The starting design is a helical minibinder of 75 residues, modelled against the Holliday junction resolvase RecU from Mycoplasmopsis pullorum.

Starting binder: GIPIDDFNAWFDRFLAANGFRLPDLADPDELARVLDKLGITDPDFAGVTAMFIRFLRYKRAAPTSDDPVLRLVRQ

RecU target: MKNKGMLFEKLINQTIDWLEKNKIAYIQKLNLPIKFSGTESDIKGNLWLKNVKVTHKSTVDYIGCYRGQFIAFEAKSTKSDRLEKSNIKTNQIEYLTKVNACGGLAFYLIYFEKYDQILCTPVDWILFLLKNENSLNIVNIVKNSLSVDILFPGILNLDKTLKFWN

Predicted complex (target, then binder):
């Protein structure tokens, strides 16, 4: 059985598909940045990459267009009451800060497994907490976050959350 | 498509029609019976549906809960 963090990614993927089908948003998950020296096909026609390596830090995992507005976000999960500061990568928060400064929607989706709750937290609130608190504890995170509902059979009601934010 | 407000209402009616009660789904055997009655066989989809059910139970917990996070997220 898969852990709750892997299921959170599945939930996000189902949400992205639903948003696209309903013409609300077009959001893509960015691939791991890699370099390779070439390709080869096997006898079944499968394509294989040669000499693969990871080249650089990614910006964030999800970017796209939501109702005409640029949207960028990262998904995090934790089994405790807090999100470790080390899980907030410098390049991610720098990218999200730039998106926010340009008027885009820039946030973290944080799954608190202990509570089975998902929070949408603006990047500037995460920045504030990183500067002013010892930890990213849920008690502080919730103070400037929006709750994201899960709808049967497994879709985040992200559209409702983002409409409220704007 | 189904209006978003109707998704969870359908699930509530499904539970009632089949003799399930949301609080009882904390029991893994009851949860498994719900998933079986829904016809969900894919393990990943079953897992995501279970996440929805736990989320719903948490959101609807009795108002007398002293858990401060629960009080915050229910608003």
């Amino acid at each position: 059985m898969k852990n709750k963090g892997m299921l959170f990614e599945k939930l996000i993927n189902q949400t992205i598909d639903w948003l696209e089908k309903n013409k609300i948003a077009y959001i893509q998950k960015l691939n791991l940045p890699i370099k390779f020296s070439g390709t080869e096909s096997d006898i079944k026609g499968n394509l294989w990459l040669k000499n693969v390596k990871v080249t650089h830090k990614s910006t964030v995992d999800y970017i796209g267009c939501y109702r005409g507005q640029f949207i960028a976000f990262e998904a995090k999960s934790t089994k405790s009451d807090r999100l470790e500061k080390s899980n907030i990568k410098t390049n991610q928060i720098e990218y999200l800060t730039k998106v926010n400064a340009c008027g885009g929607l820039a946030f973290y989706l944080i799954y608190f497994e202990k509570y089975d709750q998902i929070l949408c937290t603006p990047v500037d609130w995460i920045l504030f907490l990183l500067k002013n608190e010892n930890s990213l504890n849920i008690v502080n995170i919730v103070k400037n976050s929006l709750s994201v509902d899960i709808l049967f059979p497994g879709i985040l009601n992200l559209d409702k959350t983002l409409k409220f934010w704007n | 498509g189904i209006p978003i407000d109707d998704f969870n209402a359908w699930f509530d009616r499904f539970l009632a029609a089949n003799g399930f009660r949301l609080p009882d789904l904390a029991d893994p055997d009851e949860l498994a019976r719900v998933l079986d009655k829904l016809g969900i066989t894919d393990p990943d989809f079953a897992g995501v549906t279970a996440m929805f059910i736990r989320f719903l139970r948490y959101k609807r917990a009795a108002p007398t809960s002293d858990d401060p996070v629960l009080r915050l997220v229910r608003q």

The binder's helix 1 sits against a target loop at L151 and F152. Helix 4 follows that loop from D149 to G154 and also reaches target Y115, D116 and Q117, while helix 5 extends the interface to target I138 and V142. None of these binders has been made or tested; structures and outcomes alike are computed. Each variant is compared with the baseline, the best design up to that point.

## Position 8

Q: What does N8I do in helix 1?

A: It comes out far behind in the prediction. N8 hydrogen-bonds to the backbone of target F152, which an isoleucine side chain cannot do. That loss is a plausible cause, though the variant cannot be placed reliably on RecU.

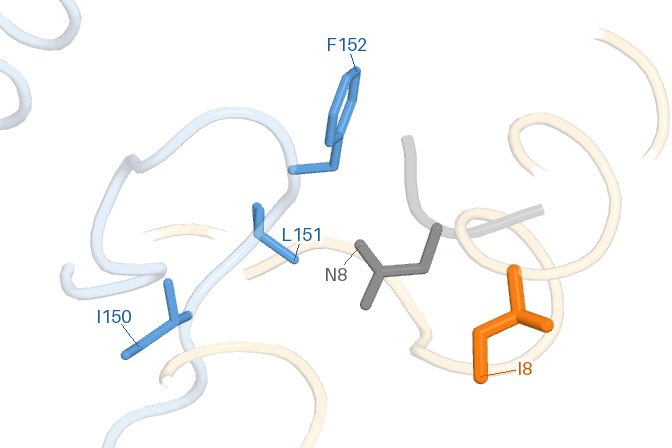
N8I overlaid on the earlier pose, with the old side chain gray, the new one orange, and target I150, L151 and F152 blue. Only one of the repeated predictions is pictured each time, with dashes for its possible hydrogen bonds; the text goes by what most predictions agree on, which may be fewer bonds.

## Positions 8 and 58

Q: How do N8F and Y58K fare together?

A: They make a poorer predicted binder. Phenylalanine cannot supply N8's hydrogen bond either, and lysine removes a helix 4 ring that rests on target Y115 and Q117. The new pose is uncertain, and either replacement could be responsible.

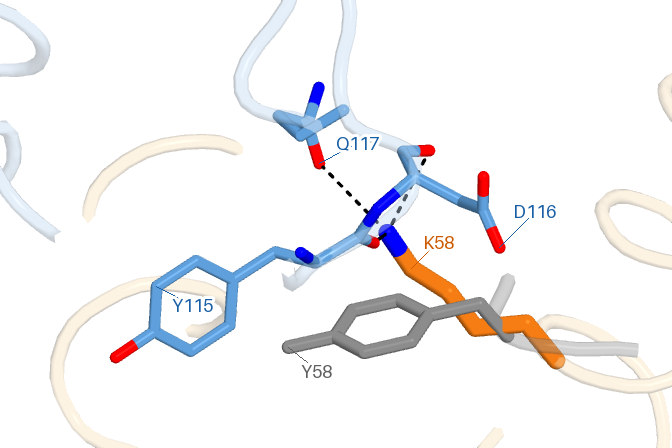
Y58K beside target Y115, D116 and Q117.

## Position 45

Q: What happens with F45R in helix 4?

A: The prediction puts it far behind. F45 lies against target P153, a nonpolar surface that may be ill suited to a long, charged arginine. No dependable pose is available to check that idea.

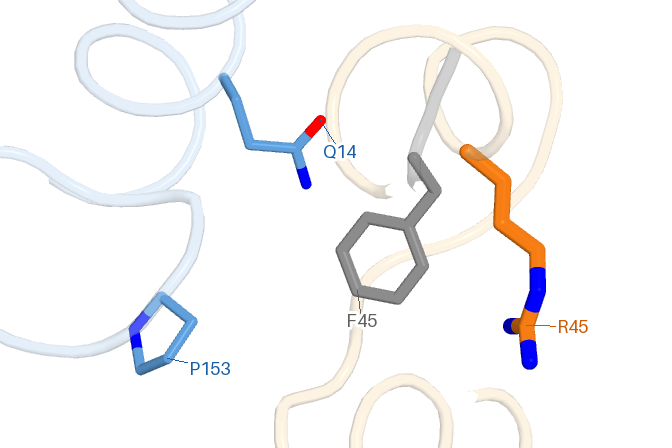
F45R near target Q14 and P153.

## Positions 11 and 55

Q: What about pairing F11I with F55L?

A: This is a much poorer predicted binder. In the baseline, F11 meets target F152, and F55 meets target Q117, D149 and I150. Both replacements stay hydrophobic, so size or shape may matter at one or both sites, but the variant's placement is unresolved.

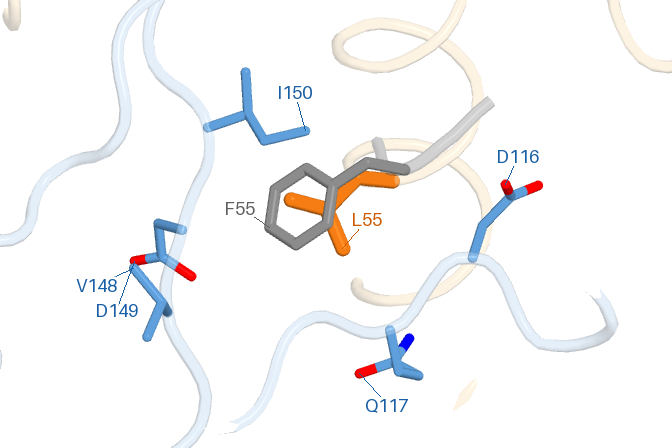
F55L among target D116, Q117, V148, D149 and I150.

## Position 59

Q: How does K59I in helix 4 compare?

A: It falls far behind in the prediction. K59 forms a salt bridge with target D149, and isoleucine has no charge to offer. Losing that pair probably hurts, although the modelled complex is too uncertain to show it.

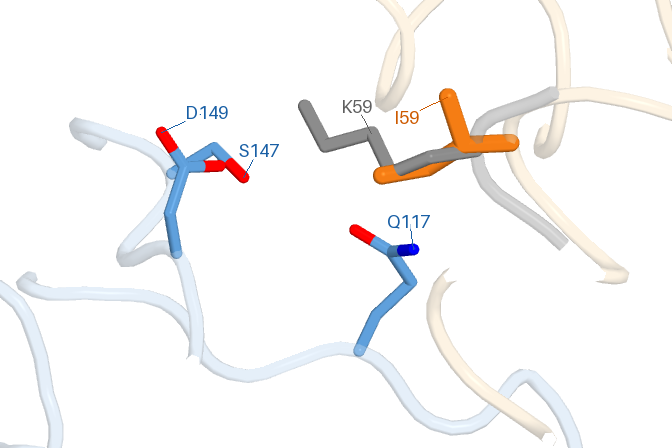
K59I with target Q117, S147 and D149.

## Position 49

Q: What is the effect of T49K, also in helix 4?

A: The result is a far poorer predicted binder. T49 only grazes target F152 and P153, so its contacts do not explain the drop, and the variant has no trustworthy pose. Lysine may simply need more room.

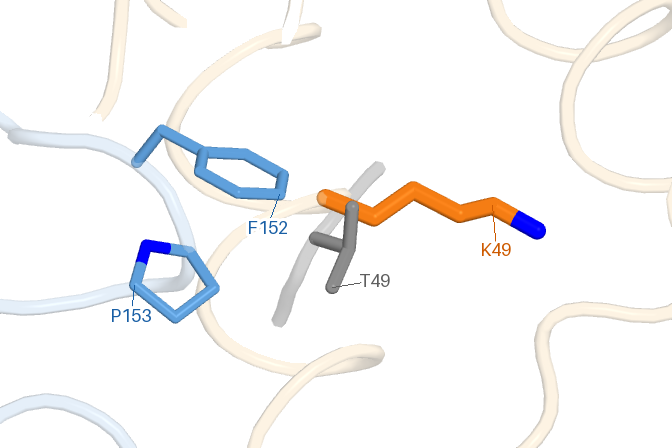
T49K overlaid on the earlier pose, by target F152 and P153.

## Positions 7 and 11

Q: What if helix 1 takes both F7I and F11I?

A: The pair comes out far behind in the prediction, leaving the starting design as the baseline. The two rings lean on target L151 and F152, respectively. Shorter, branched isoleucines may fit that loop poorly, though where this variant sits is unclear.

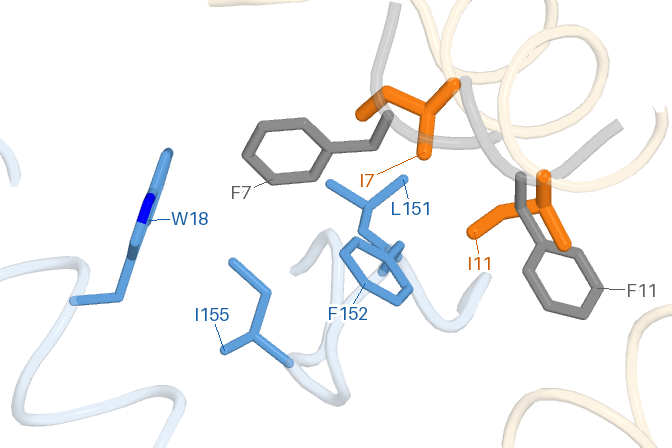
F7I and F11I with target W18, L151, F152 and I155.

## Position 55

Q: What does F55H do in helix 4?

A: It comes out far ahead in the prediction and becomes the baseline. Like phenylalanine, histidine packs against target D149 and I150. It also hydrogen-bonds to the backbones of target D116 and I150, and engages Q117 through both its side chain and backbone. A compact ring with polar nitrogens seems to satisfy groups that phenylalanine can only cover.

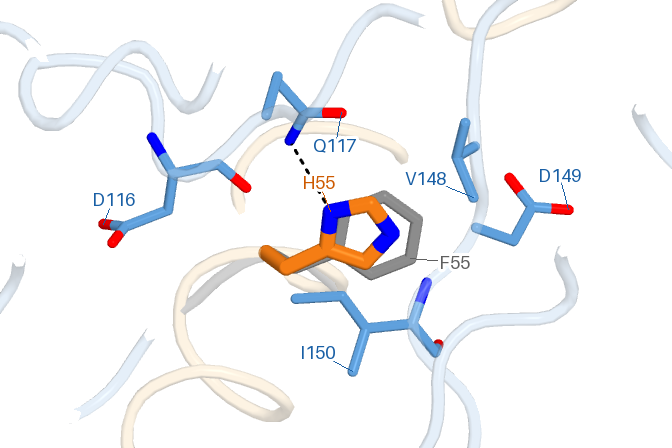
F55H among target D116, Q117, V148, D149 and I150.

## Position 48

Q: How does the slightly bulkier V48L fare?

A: It comes out about level in the prediction and is not kept. Leucine retains target L11 and G154 while trading K10 for L7. Elsewhere, the binder gains a salt bridge from D44 to target K10 and contacts with P153, but helix 1 loses packing on target L151 and F152. These shifts may cancel.

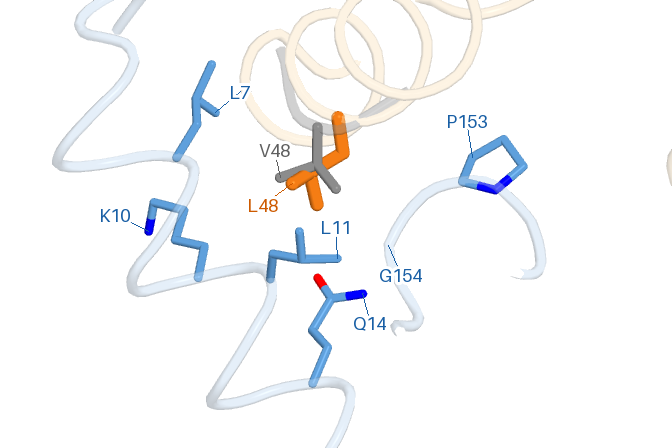
V48L with target L7, K10, L11, Q14, P153 and G154.

## Positions 52 and 55

Q: What comes of combining F52M and H55Y?

A: A much poorer predicted binder results. Methionine keeps F52's neighbors, target I150, L151 and F152. Tyrosine hydrogen-bonds to target D149 but gives up histidine's bonds to D116, Q117 and I150. That points toward position 55, without clearing the methionine.

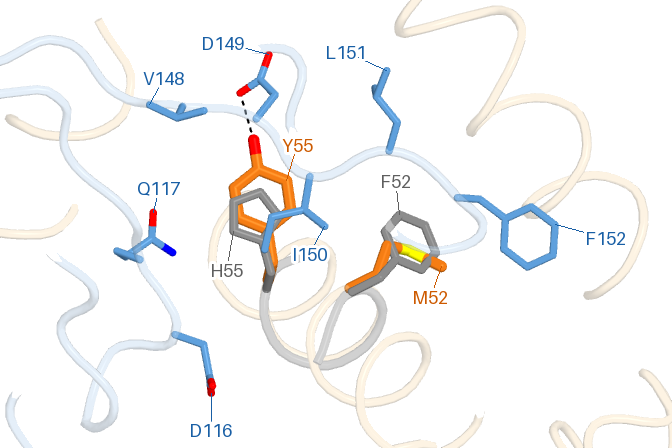
H55Y and F52M with target D116, Q117 and V148 through F152.

## Position 68

Q: How about P68I in helix 5?

A: In the prediction it lands far behind. Proline only brushes target V139, whereas isoleucine settles against Q117. Meanwhile, binder Y58 loses target Q117 and binder V48 loses target L11. Proline restricts the backbone, so it may help set the shape that supports those contacts.

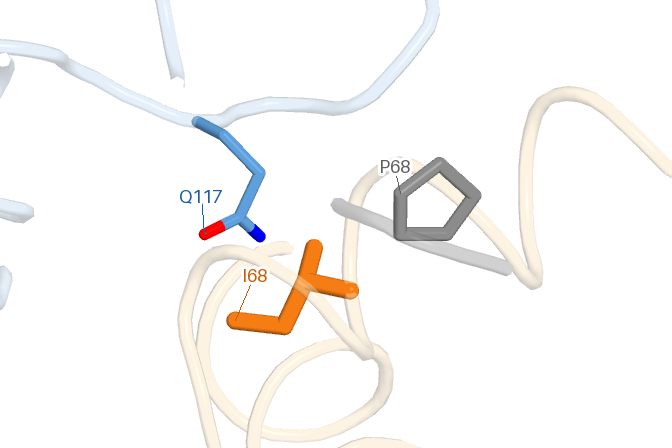
P68I near target Q117, with the old binder overlaid on the new pose.

## Position 58

Q: Where does Y58R leave the design?

A: Predicted binding is about unchanged, so Y58 stays. Arginine keeps the contact with target Y115, adding a salt bridge to D116 and a hydrogen bond to the K114 backbone. Binder L70 picks up target Q117, but H55 loses its bonds to that residue, perhaps offsetting the gains.

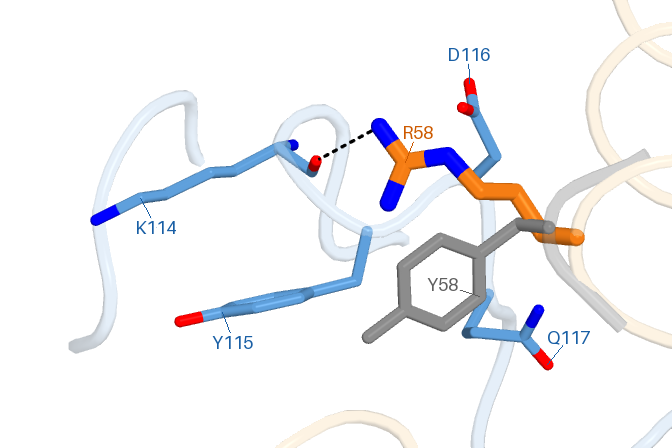
Y58R beside target K114, Y115, D116 and Q117.

## Positions 55 and 73

Q: What happens when H55F accompanies V73S?

A: The variant trails far behind in the prediction. Restoring phenylalanine removes histidine's hydrogen bonds, and serine hardly reaches target Q117, where valine packs. Binder V48 also loses target L11, and T49 its bond to the target P153 backbone. The outcome fits the earlier preference for histidine, though V73S may contribute.

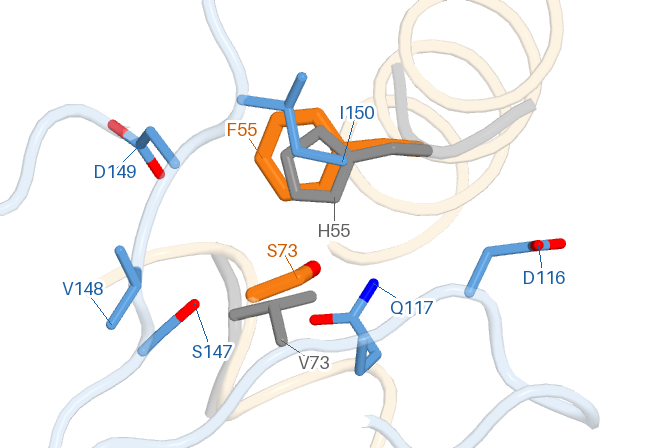
H55F and V73S with target D116, Q117 and S147 through I150.

## Position 7

Q: What is the effect of F7R in helix 1?

A: It gives a better predicted binder and joins H55 in the baseline. Phenylalanine touches target W18 and L151. Arginine gives up W18, lies along L151 and F152, and hydrogen-bonds to the F152 backbone. Its advantage may come from pairing a nonpolar stem with a tip that donates hydrogen bonds.

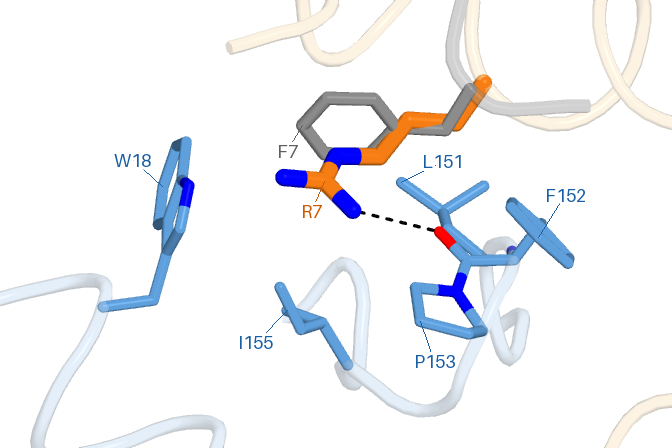
F7R with target W18, L151, F152, P153 and I155.

## Positions 45 and 74

Q: How do F45Q and R74F perform as a pair?

A: They come out ahead in the prediction, and both are carried forward. Glutamine exchanges packing on target Q14 and P153 for a hydrogen bond to the P153 backbone. In helix 5, F74 rests on target Q117, whereas R74 has no consistent partner. The binder also gains packing on target Y115, D116 and V139, while its H55 and Y58 lose their Q117 interactions. Neither replacement can take sole credit.

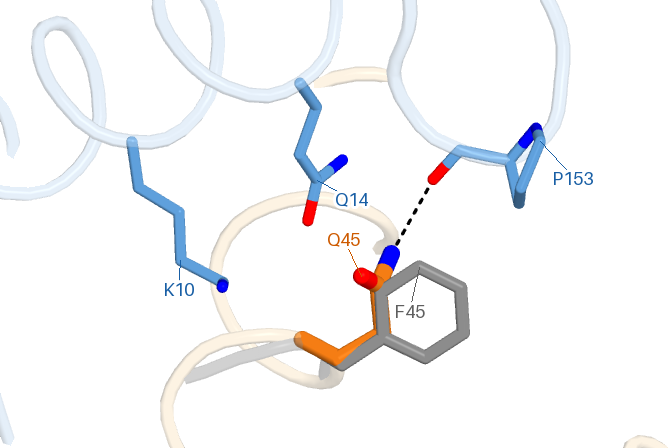
F45Q near target K10, Q14 and P153.

## Position 69

Q: What does V69T do in helix 5?

A: The prediction is roughly a tie, and valine stays. Both side chains contact target Y115 and I138, suggesting that their shared branched shape matters more here than threonine's hydroxyl.

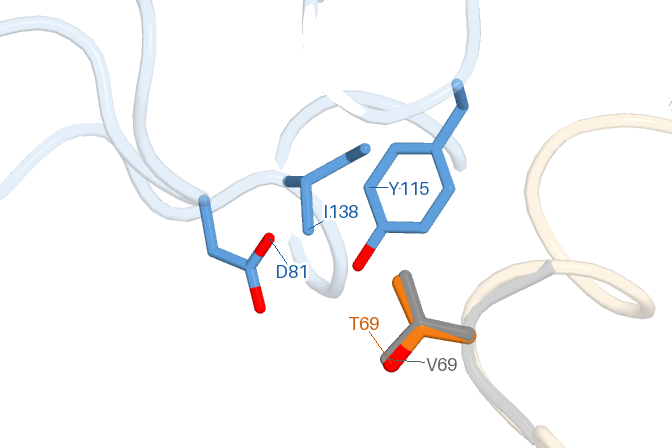
V69T with target D81, Y115 and I138.

## Position 55 again

Q: How does H55K compare with the baseline?

A: It is a poorer predicted binder, so histidine remains. Lysine still lies against target D116, D149 and I150 and adds a hydrogen bond to Q117, but the bonds to the D116 and I150 backbones disappear. Helix 5 also loses packing on target Y115 and I138. Bonding to Q117 appears to be no substitute for those interactions.

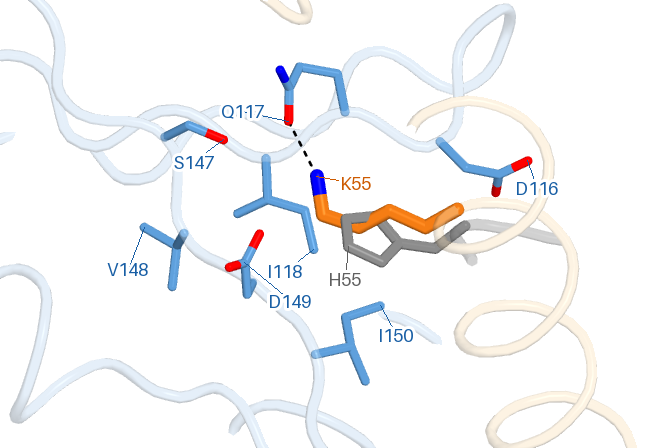
H55K among target D116, Q117, I118 and S147 through I150.

## The resulting design

The best design overall carries F7R, F45Q, F55H and R74F. It comes out far ahead of the start in the prediction, with a confidently modelled interface.

Final binder: GIPIDDRNAWFDRFLAANGFRLPDLADPDELARVLDKLGITDPDQAGVTAMFIRHLRYKRAAPTSDDPVLRLVFQ

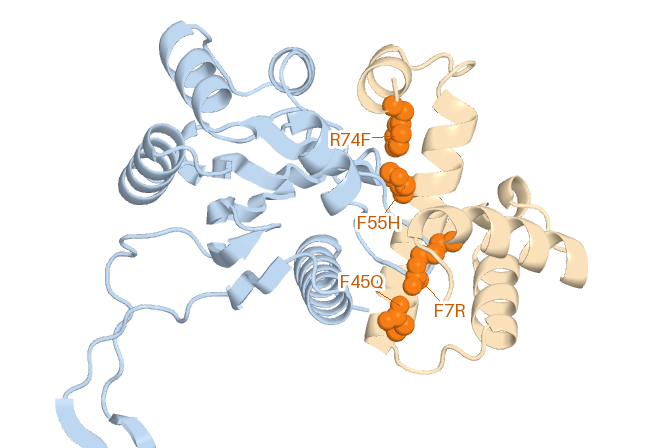
The final complex, with RecU pale blue, the binder pale orange, and side chains that differ from the start as orange spheres.

## What RecU wants from a binder

The predictions favor side chains that pack against the target's loops while hydrogen-bonding to their backbone. The clearest case is binder H55, bridging target D116 and I150. Binder R7 and N8 bond to the backbone at target F152, and binder Q45 and T49 at target P153, although Q45 is supported only together with F74.

Around these bonds, the favored design keeps aromatic F11 and F52 on the target's I150 to F152 stretch, positive K59 opposite target D149, and a nonpolar face of helix 5 over target Y115, Q117 and I138. There is some latitude for leucine at binder position 48, arginine at 58 and threonine at 69.

The predictions argue against phenylalanine or lysine at binder position 55, isoleucine in place of N8, K59 or P68, arginine at 45 and lysine at 49. Leucine or tyrosine at 55 and isoleucine at 11 also look unfavorable, though each appears only alongside another replacement.